# Fitting a helical minibinder to a MobA-like NTP transferase domain

A surface that mixes nonpolar and charged groups poses a chemical dilemma. Covering the nonpolar groups is generally favorable, but it also strips water from their polar neighbors, which then need new partners. The site considered here, on the MobA-like NTP transferase domain-containing protein from Methanobrevibacter, presented such a mixture across helix, strand and loop segments.

Target sequence: MLSVSAVITAAGKNSRMRQDQEKRNLPLQNKLTLPFKSKTVIETTIDNVLNTKGIEECAIVLGHYSSEILPLIKDIDDERIKIVMNNPIDVGLSVSLLNGLNNINSDIALCVTADQPTVSSTTFNNILDSILNSSNPNKTISVLRRLDIGKLDTAKGLGMPFAASRCELIDYIKDKDDNLNPILREIFADGFEFYGVEENHPDELININYYSDYESLL

Starting design, a minibinder of 67 residues: SEEEEVAEVLALFEKLLTPEQFAGFKKLVEKHGPGMTAAEVLNLFLKYYRRLKRGESPAEIVATDKS

Predicted structure:
């Protein structure tokens, strides 16, 4: 049985949210600390990942807002949580993901961004089942679909969350640019099978980047 | 620098702990030796904090921690 761990990237600068809050004359607040359901955006995302079947470790990658995020995480009583700090702090998403991947020890990595609190554990289970039941998990990427469901014929609309071979993903990311999507397109072009997993609710497809995104989910 | 990042992390923990708890945490960091990264200090804090919430004293945690 292939082992599974999660990486949650939570290291962004929050620039789009801050700009939108300023434009709207709202209090400035990091998107990950915004109230969501009975908790915060990041706590909800962490809970959904931790409630996913078979997760052995959960690396949470922090950067610019670690002092605001850590107080929220400290009370989560789950020994699987591991904190990873970007050093240097000012890095892109692919480097944040790489730092997390280097701090887990699993065959498969579930790669998650903290700004998608709507993605349920059921959807994460479906993403993992897709790669674990594939004919060649080492050359498969299972992704929450943005366009088509099933075997993908195009590299368009790729992003988080997705599951992939940890070792293969590390090999593709190391020594590369900070942008994740060009790397995913390279993996696709190299013949990996990408499988689009259907959402269980349309809201799961929303990244919270602007305050308007957040409002749409309330 | 790594040293500056560790100092910032420790300052955060000082705000989250009582003086006795923070003193215990500093002893725990010292027990692990020089050269800890900020991430290692953060993860050590999470383990320490969980044990505090479970009712262990700072002294018990420092005495029983394996470094």
């Amino acid at each position: 049985m292939l082992s599974v761990s999660a990486v949650i990237t939570a290291a962004g600068k929050n620039s789009r949210m801050r700009q939108d809050q300023e434009k709207r004359n709202l209090p400035l607040q990091n998107k990950l600390t915004l109230p969501f359901k009975s908790k915060t955006v990041i706590e909800t995302t962490i809970d959904n990942v931790l409630n996913t079947k078979g997760i052995e470790e959960c690396a949470i990658v922090l950067g610019h807002y670690s002092s605001e995020i850590l107080p929220l995480i400290k009370d989560i009583d789950d020994e699987r949580i591991k904190i990873v700090m970007n050093n240097p702090i000012d890095v892109g998403l692919s480097v944040s993901l790489l730092n997390g991947l280097n701090n887990i020890n699993s065959d498969i990595a579930l790669c998650v961004t903290a700004d998608q609190p709507t993605v349920s554990s059921t959807t994460f289970n479906n993403i993992l089942d897709s790669i674990l039941n594939s004919s060649n998990p080492n050359k498969t990427i299972s992704v929450l679909r943005r366009l088509d469901i099933g075997k993908l014929d195009t590299a368009k609309g790729l992003g988080m969350p997705f599951a992939a071979s940890r070792c293969e993903l590390i090999d593709y990311i190391k020594d590369k640019d900070d942008n994740l999507n060009p790397i995913l397109r390279e993996i696709f072009a190299d013949g990996f099978e990408f499988y689009g997993v259907e959402e269980n609710h349309p809201d799961e497809l929303i990244n919270i980047n602007y305050y308007s995104d957040y409002e749409s989910l309330l | 620098s790594e040293e500056e990042e560790v100092a910032e992390v420790l300052a955060l923990f000082e705000k989250l702990l009582t003086p006795e708890q923070f003193a215990g945490f500093k002893k725990l960091v010292e027990k692990h030796g020089p050269g800890m990264t900020a991430a290692e200090v953060l993860n050590l804090f999470l383990k320490y904090y969980r044990r505090l919430k479970r009712g262990e004293s700072p002294a018990e945690i420092v005495a029983t921690d394996k470094s």

All structures and rankings were computed, and none was checked by experiment. Each mutant was compared with the parent, meaning the best design up to that point. The starting design had no reliably predicted position on the target.

## 1. F13K

F13K, in helix 1 of the binder, ranked worse than the parent and was discarded. It replaced an aromatic ring with a flexible, positively charged side chain. Neither design could be placed on the target with confidence, so no particular contact could account for the decline.

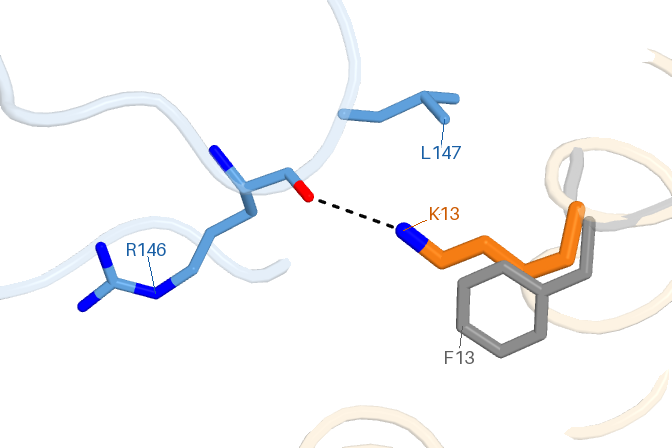
The F13K change, with the old binder laid onto the new pose, shows the old side chain in gray, the new one in orange and target Arg146 and Leu147 in blue. Each close-up shows one of several predicted models, with close polar atoms joined by dashes; the description keeps to bonds found in a majority of the models.

## 2. K53R

The helix 3 change K53R left the ranking about where it was, and the parent was retained. Arginine preserved the positive charge of lysine while spreading it over a broader group. The pose remained uncertain, so the contacts could not be compared.

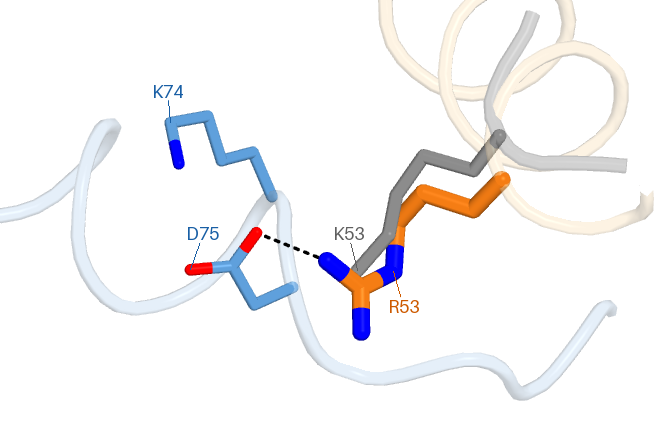
The binder's K53R change is shown with target Lys74 and Asp75.

## 3. Y49W

With Y49W, also in helix 3, the mutant ranked about level with the parent and was not kept. One aromatic side chain gave way to a larger one, again without a dependable model of the complex.

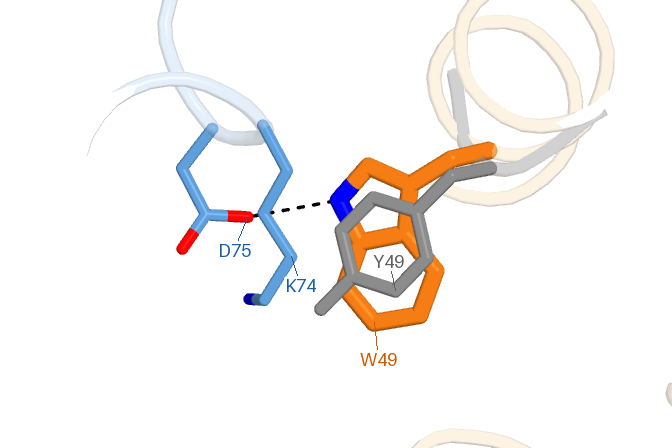
The Y49W change appears beside target Lys74 and Asp75.

## 4. R54K

R54K underperformed the parent in silico, so the binder kept Arg54 in helix 3. Lysine carried the same charge with less capacity for hydrogen bonding, but with both poses unresolved, the cause of the drop remained unknown.

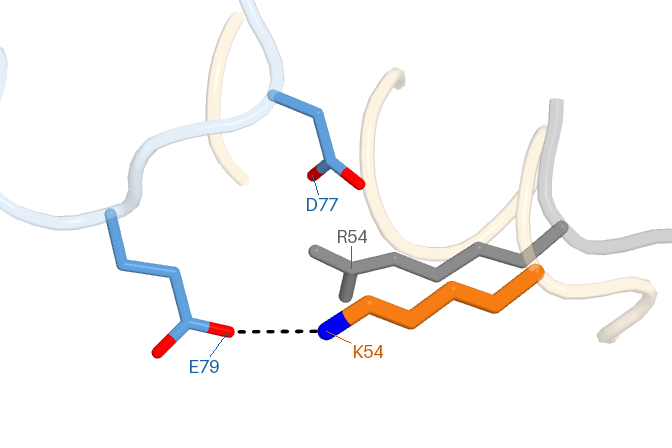
Target Asp77 and Glu79 are drawn with the binder's R54K change.

## 5. A39S

The A39S mutant ranked higher and became the parent. The binder now had a well-defined pose, in which Ser39 of helix 3 formed a hydrogen bond to the backbone of target Met85, a strand residue.

Serine added a hydroxyl to alanine at little cost in bulk. Because a strand backbone holds its polar groups in fairly fixed directions, pairing with one plausibly helped to locate the helix. The earlier pose was too uncertain to show what Ala39 had been doing.

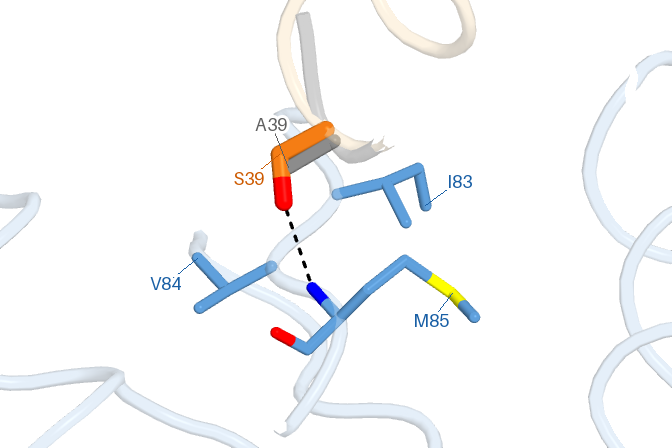
The A39S change is shown with target Ile83, Val84 and Met85.

## 6. N43V

N43V, one turn farther along helix 3, ranked far worse and was rejected. In the parent, binder Asn43 rested against target Lys82 and Ile83 and hydrogen-bonded to the Ile83 backbone. With valine in its place, the binder could no longer be positioned reliably. A valine side chain cannot form hydrogen bonds, which suggested that the asparagine amide had been an important anchor to the strand.

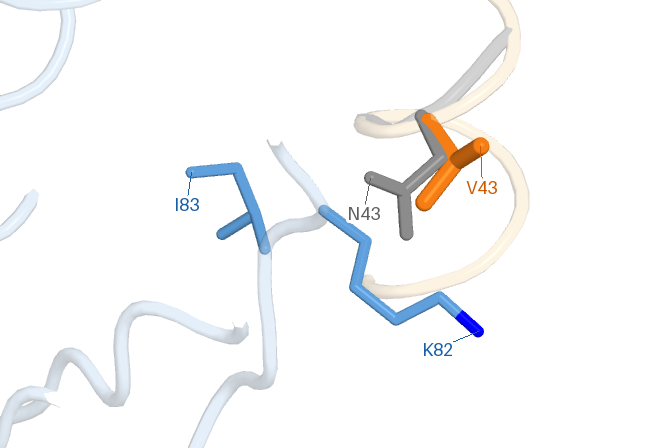
The N43V mutant is laid onto the parent's pose, with target Lys82 and Ile83 drawn.

## 7. Y49G

The change Y49G ranked lower, leaving the parent in place. Binder Tyr49 had lain against target Lys74 and formed a hydrogen bond to Asp75, whereas glycine made no lasting contact. A new hydrogen bond from binder Lys53 to the backbone of target Asp75 evidently did not compensate. Loss of the tyrosine contacts was a likely cause, although glycine's tendency to destabilize helices may have contributed.

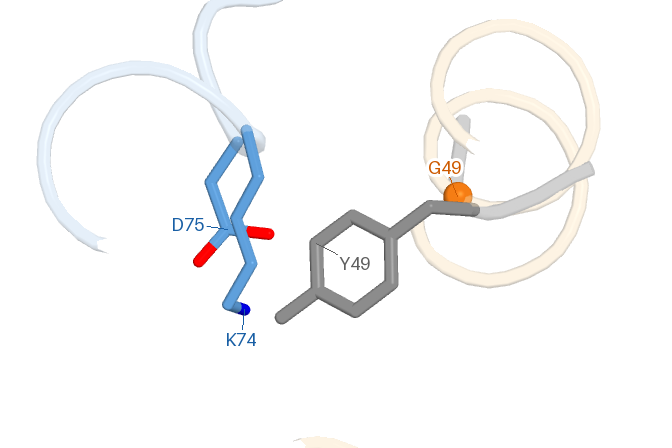
Target Lys74 and Asp75 accompany the Y49G change.

## 8. E2Y

E2Y, near the start of helix 1, outperformed the parent in silico by a wide margin and was carried forward. Binder Glu2 had hydrogen-bonded to target Asn87. Tyr2 instead spread across Asn86, Asn87 and Ile89 in that target loop.

Other parts of helix 1 also engaged. Binder Glu5 gained a hydrogen bond to the backbone of target Ser66, binder Glu8 gained one to target Ser67, and binder Val9 settled against target Ser66. A broad ring with a polar tip seemed well suited to a loop presenting both amides and hydrocarbon, and it may have helped to seat the whole helix.

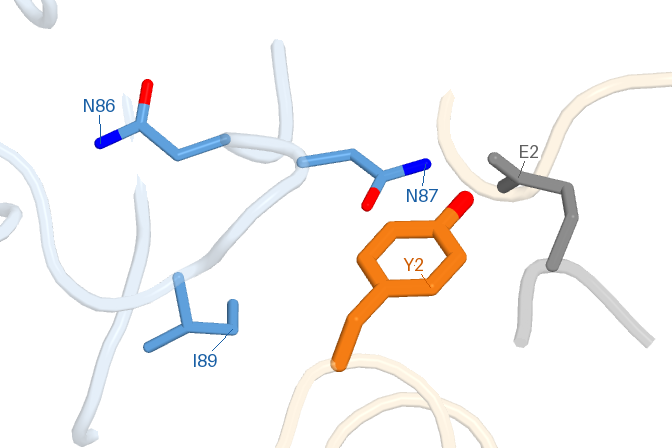
The E2Y change is shown with target Asn86, Asn87 and Ile89, with the old binder laid onto the new pose.

## 9. R54H

R54H ranked about the same as the parent and was not adopted. Binder Arg54 had formed salt bridges with Asp77 and Glu79 in an acidic loop of the target, while His54 made a hydrogen bond to Asp77. Since histidine is mostly uncharged at neutral pH, a polar contact appeared to be sufficient here in this parent.

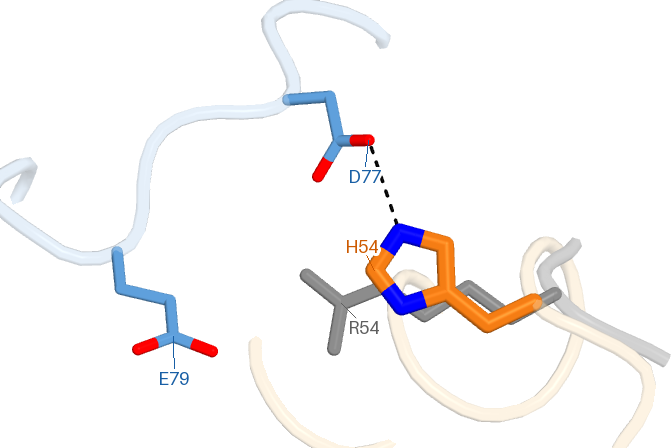
The R54H change appears with target Asp77 and Glu79.

## 10. R50F

The R50F mutant ranked far lower, and Arg50 stayed in helix 3 of the binder. That arginine had hydrogen-bonded to the backbone of target Asp78. Phenylalanine instead pressed against target Lys74, Ile76 and Asp77, while binder Tyr49 lost its contact with Lys74.

The ring thus found new neighbors, but it could not replace the hydrogen bond, and it removed a positive charge beside an acidic loop. These losses, together with the disturbance of Tyr49, probably outweighed the added packing.

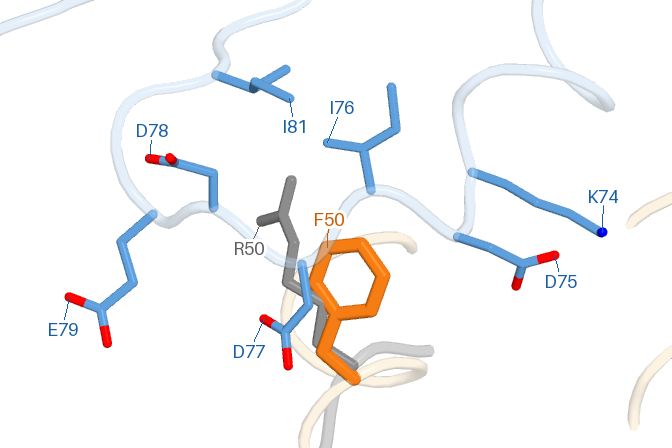
The R50F change is drawn with target residues Lys74 through Glu79 and Ile81.

## 11. R54K

Made again in the parent carrying E2Y/A39S, R54K ranked essentially level and was set aside. Binder Lys54 kept the salt bridge to target Asp77 but lacked the one to Glu79. As with histidine, the Glu79 contact seemed dispensable. The same change had ranked worse in the starting design, a reminder that the effect of a substitution can depend on the rest of the sequence.

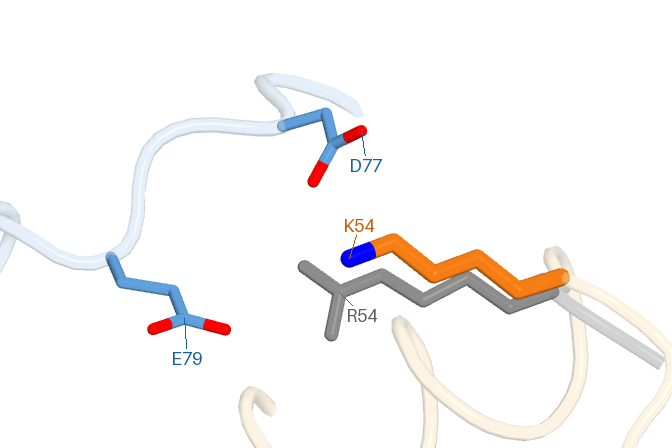
The binder's R54K change is shown beside target Asp77 and Glu79.

## 12. L42I

L42I, in helix 3, ranked better and gave the next parent. Both side chains touched target Leu70, Ile83 and Met85, a nonpolar patch spanning helix and strand. The differences lay elsewhere. Binder Leu16 came against target Pro71, and binder Phe45 against target Lys74. Meanwhile, binder Tyr2 lost contact with target Asn86 and Ile89, and binder Glu5 lost its hydrogen bond to the target's Ser66 backbone.

Moving the side-chain branch closer to the backbone may have adjusted how the helices sat, but this mixture of gains and losses offered no clear explanation.

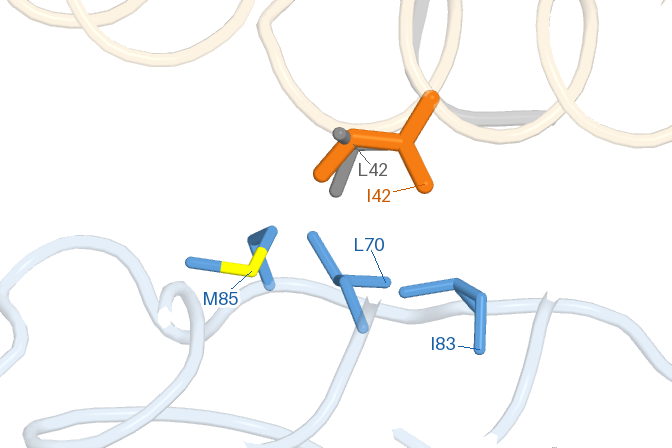
The L42I change is shown with target Leu70, Ile83 and Met85.

## 13. I42S

I42S made no appreciable difference to the ranking, so Ile42 was retained. The small, polar serine still touched target Ile83 but no longer reached Leu70 or Met85. Binder Phe13 now contacted the former, and binder Ser39 packed against the latter. These neighbors may have made up for the missing bulk, in which case coverage of the patch mattered more than which residue supplied it.

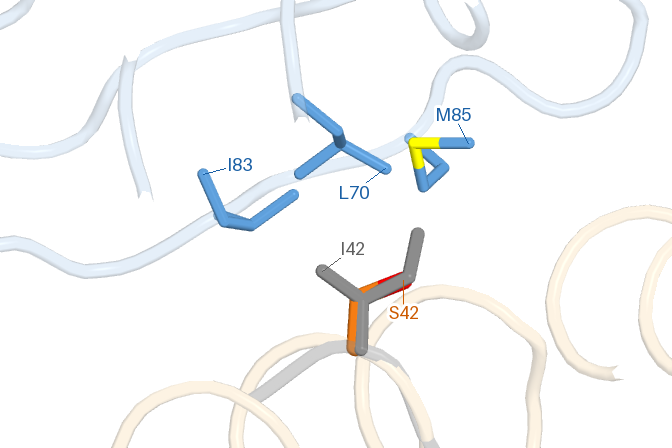
Target Leu70, Ile83 and Met85 are drawn around the I42S change.

## 14. N43W

The N43W mutant greatly underperformed in silico and was dropped. Tryptophan kept contact with target Lys82 but lost both the packing against Ile83 and the hydrogen bond to its backbone. Binder Tyr2 and Glu5 recovered the contacts they had lost with L42I, while binder Leu12, Leu16 and Phe45 parted from target Leu70, Pro71 and Lys74, respectively.

The bulky ring may have tilted the binder. Yet the much smaller valine had also fared badly, so the simplest shared explanation was loss of the amide's bond to the strand.

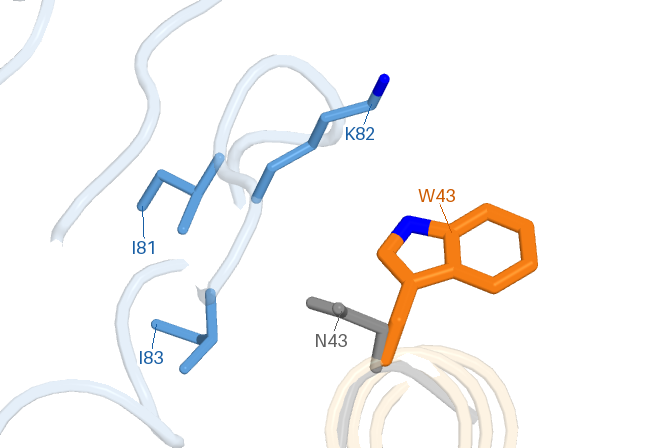
The N43W change appears with target Ile81, Lys82 and Ile83.

## 15. E5M

With E5M in helix 1, the mutant ranked higher and replaced the parent. Binder Glu5 had only grazed target Asn87, whereas Met5 lay against target Ser66, Ser67, Met85 and Ile89. Binder Tyr2 regained target Asn86 and Ile89, and binder Val6 reached target Met85. In exchange, the contacts of binder Leu12, Leu16 and Phe45 with target Leu70, Pro71 and Lys74, respectively, were lost.

Flexible and uncharged, methionine probably fitted this partly nonpolar surface without the cost of dehydrating a carboxylate. The same losses had accompanied N43W, suggesting that they alone had not caused that mutant's fall.

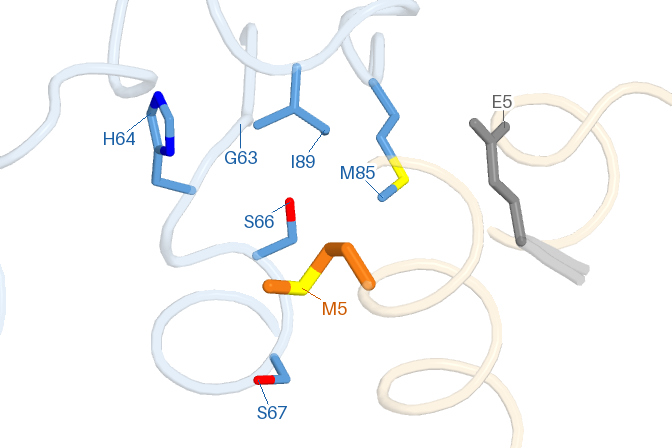
The E5M change, with the old binder laid onto the new pose, is shown with target Gly63, His64, Ser66, Ser67, Met85 and Ile89.

## 16. V9I

V9I ranked about equally with the parent and was not carried forward. In helix 1, binder Val9 had touched target Ser66, Ser67 and Leu70. The slightly longer isoleucine kept Ser67 and Leu70 and traded Ser66 for Met85. Either branched nonpolar side chain seemed to serve.

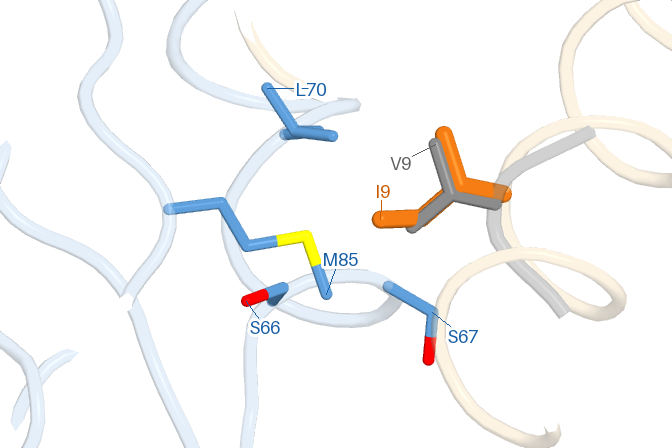
The V9I change is drawn with target Ser66, Ser67, Leu70 and Met85.

## The best design and what the target favors

The best design carried E2Y/E5M/A39S/L42I. It ranked far better than the starting design and had a confidently predicted interface.

Final sequence: SYEEMVAEVLALFEKLLTPEQFAGFKKLVEKHGPGMTASEVINLFLKYYRRLKRGESPAEIVATDKS

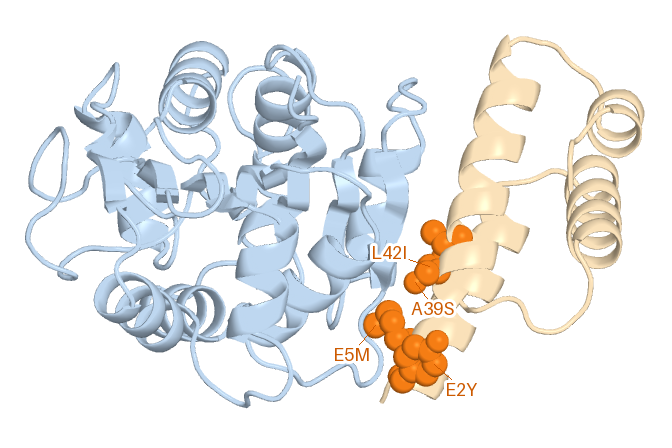
The whole final complex shows the target in pale blue and the binder in pale orange, with the side chains changed by E2Y/E5M/A39S/L42I as orange spheres.

Along binder helix 1, the predictions favored mostly uncharged packing: tyrosine at position 2 against the target loop around Asn87, methionine at position 5 reaching target Met85 and Ile89, and valine or isoleucine at position 9 beside target Leu70. Glutamate ranked lower at both 2 and 5. Binder Val6, Leu12 and Leu16 extended the nonpolar face, and Glu8 hydrogen-bonded to target Ser67, although these positions were never varied.

Along helix 3, the predictions favored compact polar side chains that could bond to the target's strand backbone, with binder Ser39 meeting Met85 and binder Asn43 meeting Ile83. Between them, isoleucine was preferred to leucine at position 42, though serine did about as well as isoleucine. The untested binder Leu46 covered target Lys74 and Ile83. Toward the acidic loop, the favored binder had an aromatic Tyr49 against target Lys74, Arg50 bonded to the backbone of target Asp78, and Lys53 and Arg54 paired with target carboxylates. Position 54 tolerated lysine or histidine once the pose was established.

The predictions argued against lysine at binder position 13 and glycine at 49, and most strongly against replacing Asn43 or Arg50 with hydrophobic side chains that gave up their hydrogen bonds to the target's backbone.